# A minibinder for the ATP synthase epsilon chain

The target is the sodium ion specific ATP synthase epsilon chain from Acetobacterium.

Target sequence: MAETFRLKIIAPTGVFFDDDIERVVIRGIEGELAILAEHTPLTTNVAIGTFNIIFADKKKKNGTLLGGIATINPRETIILTDAAEWPEEIDIKRAQEAKERALKRIHDDKFDTARARAALERAIARINSKENV

Starting binder: DPNRVTREQVLDFAGRVRRAVAAAEGLTPRQRESIEFLLYSLEDLAPPGHDVSLATVDQIIRDIGKVDRDIGAVAQRALDEVR

None of these binders has been made or assayed; their structures and binding effects are all predictions.

## The binder's loop, strands and adjoining helix

The first trial, H50M in the binder's loop, is predicted to impair binding severely. In the starting design, which is the template unless a variant surpasses it, H50 rests against target A83 and hydrogen bonds to the backbone of target A84. Methionine's side chain cannot replace that bond, and the variant has no reliable placement. This particular template may depend on the bond to hold its position.

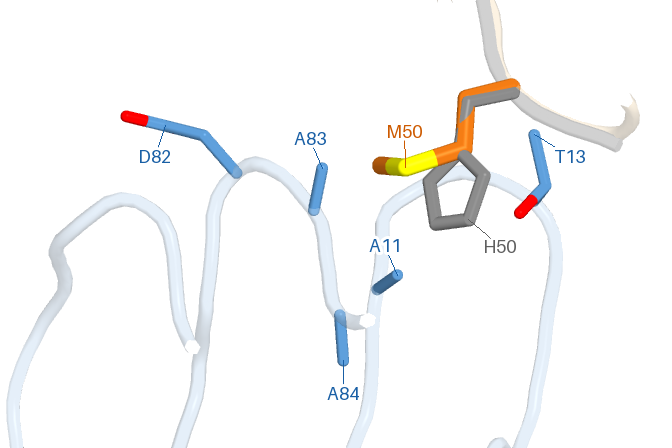
H50M overlaid on the template's pose near target A83 and A84, with the old side chain gray, the new one orange and target residues blue. Here and below, any dashes link polar atoms that lie close in one sampled model; the text follows the consensus of the predictions, so the two can differ.

With Y40D+G49Y, predicted affinity is much lower. The template's Y40, on helix 2, lies against target R101, while G49 in the loop only grazes target T13. Aspartate removes a broad aromatic surface, and tyrosine brings bulk and less backbone freedom to the loop. Either could be responsible, and the variant's placement is too uncertain to tell.

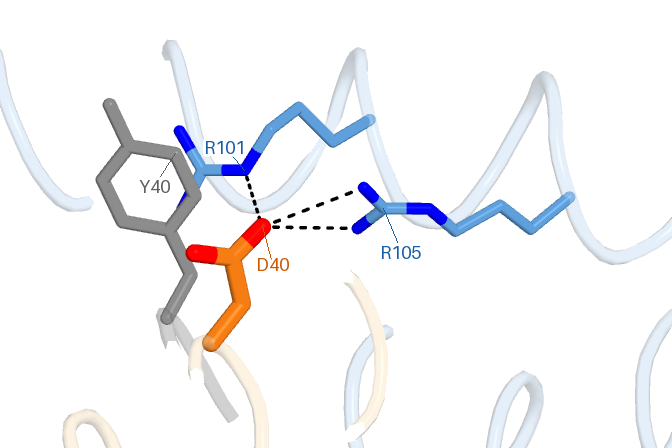
Y40D beside target R101 and R105.

L45Q, on helix 2, also gives a far lower predicted affinity. The leucine contacts target R122, whose methylene groups offer a nonpolar surface despite its charged tip. Glutamine is similar in size but polar. No dependable complex emerges, which suggests that this template has too little support elsewhere to absorb the change.

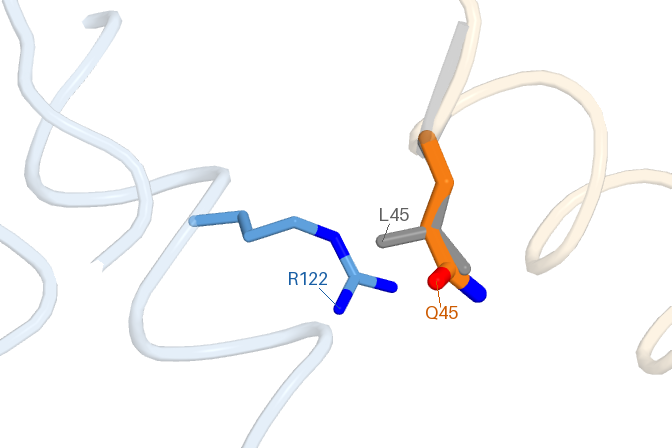
L45Q overlaid on the template's pose, next to target R122.

Y40D+P47N is predicted to impair binding sharply. It removes both the aromatic ring on target R101 and the loop proline that rests on target E85. Asparagine may loosen a loop that proline restrained, but the new contacts are uncertain. Y40D has now appeared in two poor variants, though never alone.

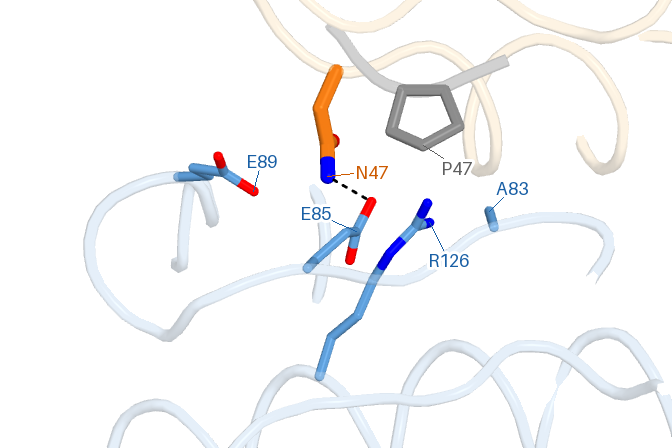
P47N with target A83, E85, E89 and R126.

For L45E, predicted affinity is again far lower. Glutamate could in principle turn the leucine's contact with target R122 into a salt bridge, but the complex cannot be modelled with confidence. A nearby opposite charge is apparently not enough.

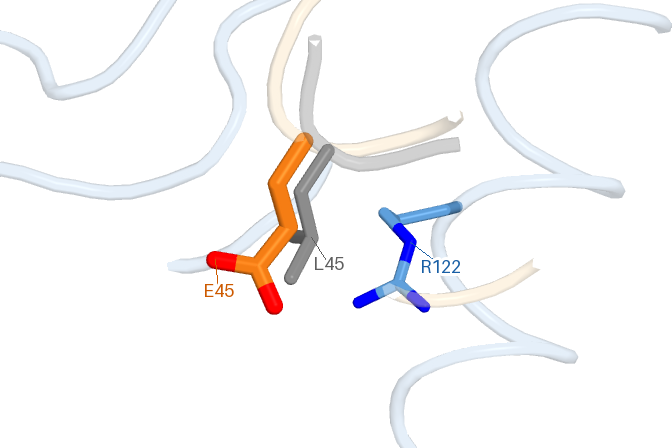
L45E beside target R122.

R4Q+D51Y, one replacement in each binder strand, is predicted to impair binding greatly. R4 lies on target P12, and D51 just brushes target P12 and T13. The pair removes two charges and adds a bulky ring. Without a trustworthy structure, the loss cannot be assigned to either change.

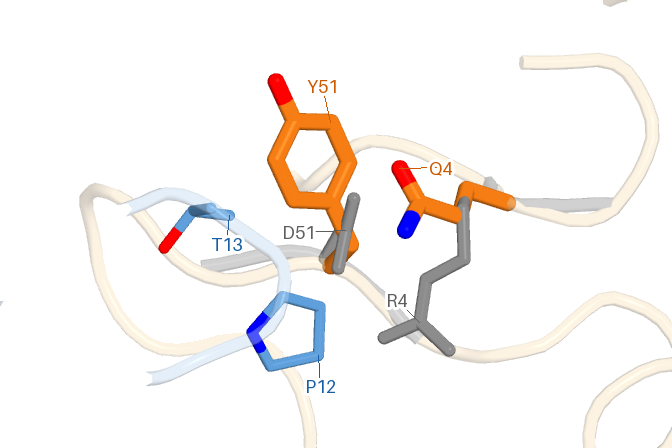
R4Q+D51Y overlaid on the template's pose, near target P12 and T13.

## Helix 2 and the target's arginines

S41D is predicted to improve binding, and the variant becomes the template. Serine simply rests against target R115. Aspartate keeps that contact and forms salt bridges with both R115 and R122, so its short acidic side chain appears well placed between the two target arginines. Elsewhere, binder D44 gains salt bridges with target R94 and R101, and binder F37 reaches target F111, which may add to the benefit.

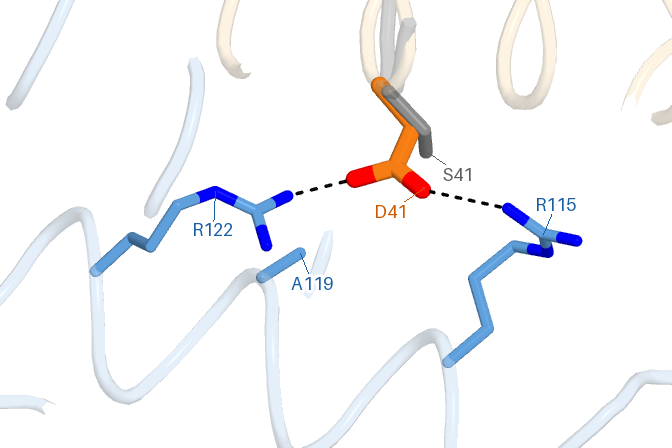
S41D with target R115, A119 and R122.

Predicted affinity is lower with F37Y. The template's phenylalanine sits among target R101, R105, F111 and R115, and tyrosine keeps all of these but R115. Binder D41 trades its salt bridge with R115 for one with R105, while binder E33 loses its bridge to R105. The extra hydroxyl seems to disturb the arrangement of arginines around the ring.

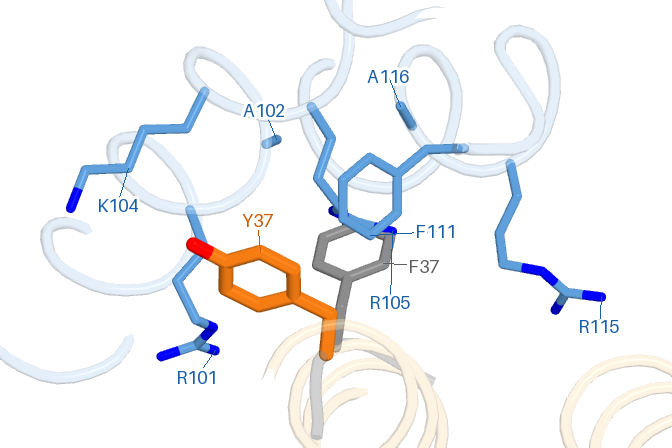
F37Y among target R101, R105, F111 and R115.

F37V+G49N is likewise predicted to impair binding. Of the ring's four partners, the smaller valine touches only target R105. Binder D41 pairs with that arginine in place of target R115 and R122, and binder E33 again loses its salt bridge. In the loop, N49 gains a backbone hydrogen bond to target T13. The lost aromatic packing plausibly outweighs that gain, although the two replacements are not separated.

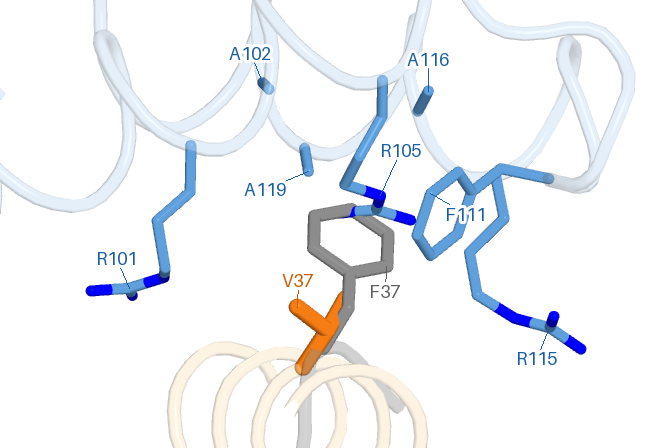
F37V with target R101, R105, F111 and R115.

## The two ends of the interface

R4Q alone gives a much lower predicted affinity. Arginine lies against target P12, which glutamine hardly reaches. The salt bridges from binder E33 to target R105 and from binder D41 to target R115 disappear, and binder R30 comes close to the like charge of target K110. A shorter side chain at this edge may let the whole binder shift.

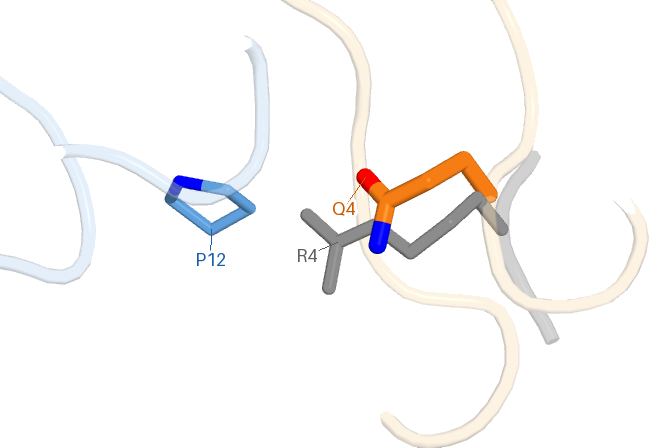
R4Q beside target P12.

F37D+H50L is predicted to impair binding severely, and the variant cannot be placed reliably. Aspartate matches the charge of the target's arginines but lacks the flat surface that F37 offers them. Leucine, meanwhile, cannot make the histidine's side-chain hydrogen bond to target A84. Two separate points of attachment may be weakened at once.

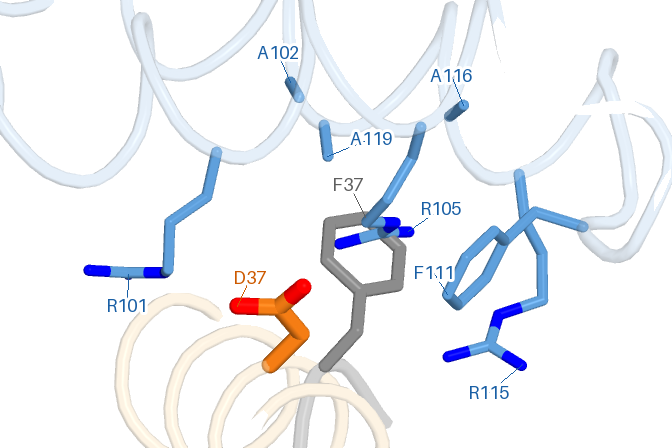
F37D among target R101, R105, F111 and R115.

With H50Y, predicted affinity is lower. Tyrosine preserves the contact with target A83 and the hydrogen bond to the A84 backbone, and it also reaches target A11 and T13. Binder S34 picks up target F111 as well. These added contacts do not account for the decline.

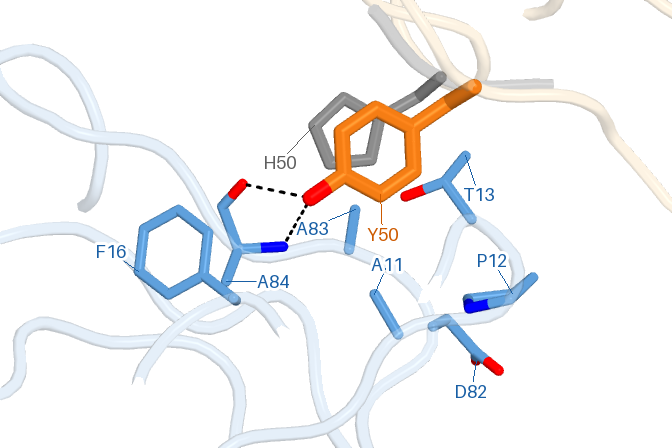
H50Y with target A11, T13, A83 and A84.

E33N+D63N leaves predicted affinity far lower. In the template, E33 on helix 2 forms a salt bridge with target R105, and D63 on helix 3 forms one with target R115. Neutral asparagines can make neither, and the variant's position is uncertain. Any relief of the repulsion between binder D63 and target D112 appears insufficient to compensate.

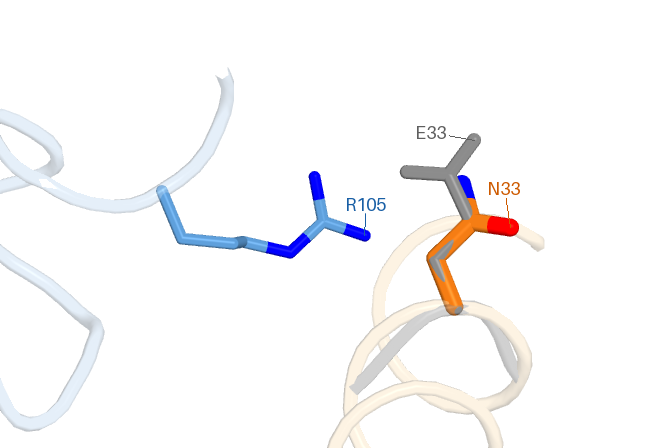
E33N overlaid on the template's pose, beside target R105.

R4T is predicted to impair binding, though less drastically than R4Q. Threonine also only skims target P12. In the binder's loop, P47 loses contact with target E85 and H50 with target A83, while binder F37 parts from target F111. A new hydrogen bond from binder R30 to the backbone of target D108 does not make up the difference. Both replacements at position 4 suggest that arginine's reach helps seat the binder.

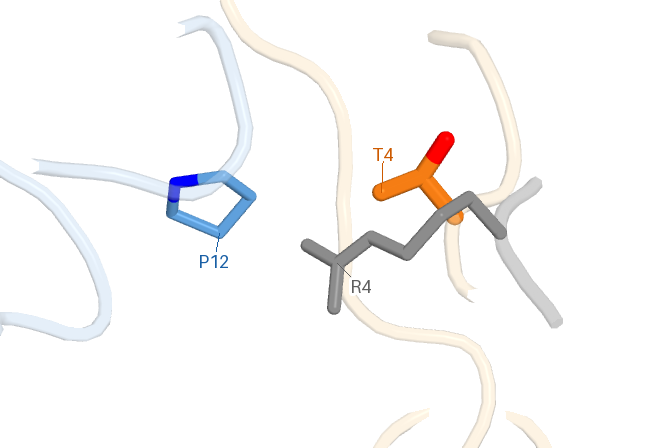
R4T next to target P12.

## Helix 3, helix 2 and the loop

I60H, on helix 3, gives a higher predicted affinity and joins S41D in the template. Isoleucine makes only glancing contact with target R115, whereas histidine lies against it and forms a hydrogen bond. A flat, polar ring probably suits an arginine better than a branched hydrocarbon does. Binder E43 also gains a salt bridge with target R94, and binder P47 and D51 meet target A83 and T13, respectively. In exchange, binder F37 loses target F111, and binder D44 loses its bridge to target R101.

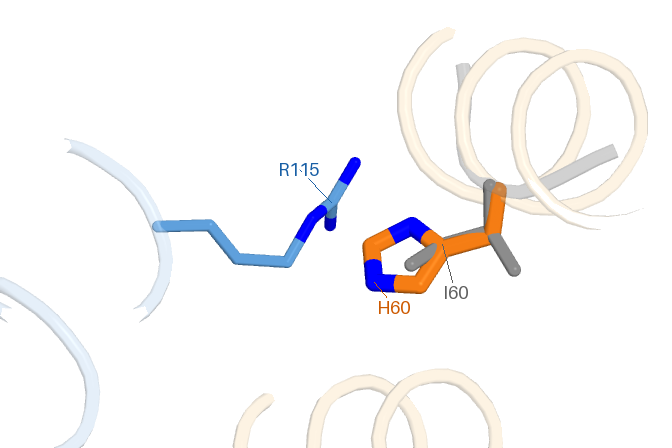
I60H beside target R115.

L45Q+H50M is predicted to improve binding, and both replacements are kept. Glutamine retains the leucine's contact with target R122. Methionine gives up the histidine's hydrogen bond but settles against target A11, F16, A83 and A84, a nonpolar patch suited to a flexible hydrophobic side chain. Binder Y40 also gains contact with target R94. Each replacement alone is predicted to be very damaging in the starting design. D41 and H60 may now hold the binder firmly enough to accommodate them, or the two may help each other; the trials do not distinguish these explanations.

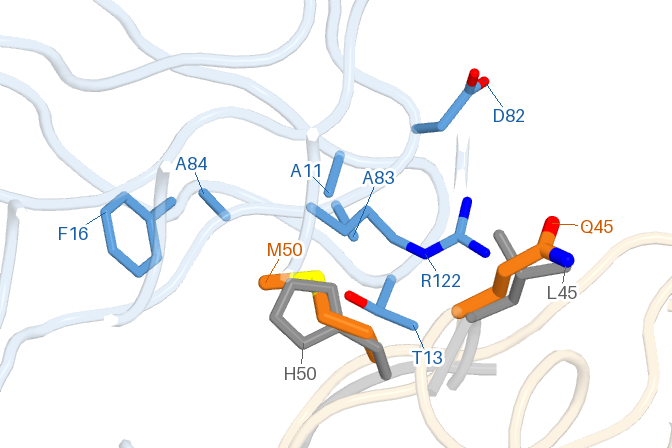
L45Q+H50M with target A11, F16, A83, A84 and R122.

## The whole interface

The best design carries S41D+L45Q+H50M+I60H. Its predicted affinity is far higher than that of the starting binder, and its interface is modelled with confidence.

Final binder: DPNRVTREQVLDFAGRVRRAVAAAEGLTPRQRESIEFLLYDLEDQAPPGMDVSLATVDQHIRDIGKVDRDIGAVAQRALDEVR

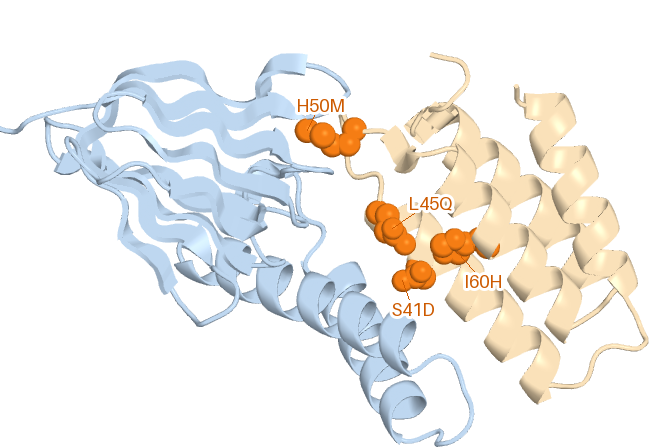
The final complex, with the target pale blue, the binder pale orange and the side chains that differ from the start as orange spheres.

The predictions favor a binder that meets the target's helical arginines with both negative charge and flat rings. Aspartate at binder position 41 bridges target R115 and R122, and binder H60 and D63 also engage R115. Position 37 favors phenylalanine, which lies against target R101, R105 and R115. Binder E33, Y40, P47 and D63 appear worth keeping, although each is replaced only as part of a pair.

Toward the target's strands and loops, the predictions favor the long arginine at binder position 4, resting on target P12. With D41 and H60 present, they also favor methionine at position 50 on the nonpolar patch, together with glutamine at position 45.

They argue against shortening binder R4, adding a hydroxyl to F37 or putting tyrosine at position 50, and against introducing L45Q, L45E or H50M singly into the starting design. Neither an acid near an arginine nor a larger set of contacts ensures higher predicted affinity, and the value of a side chain can change with the rest of the binder.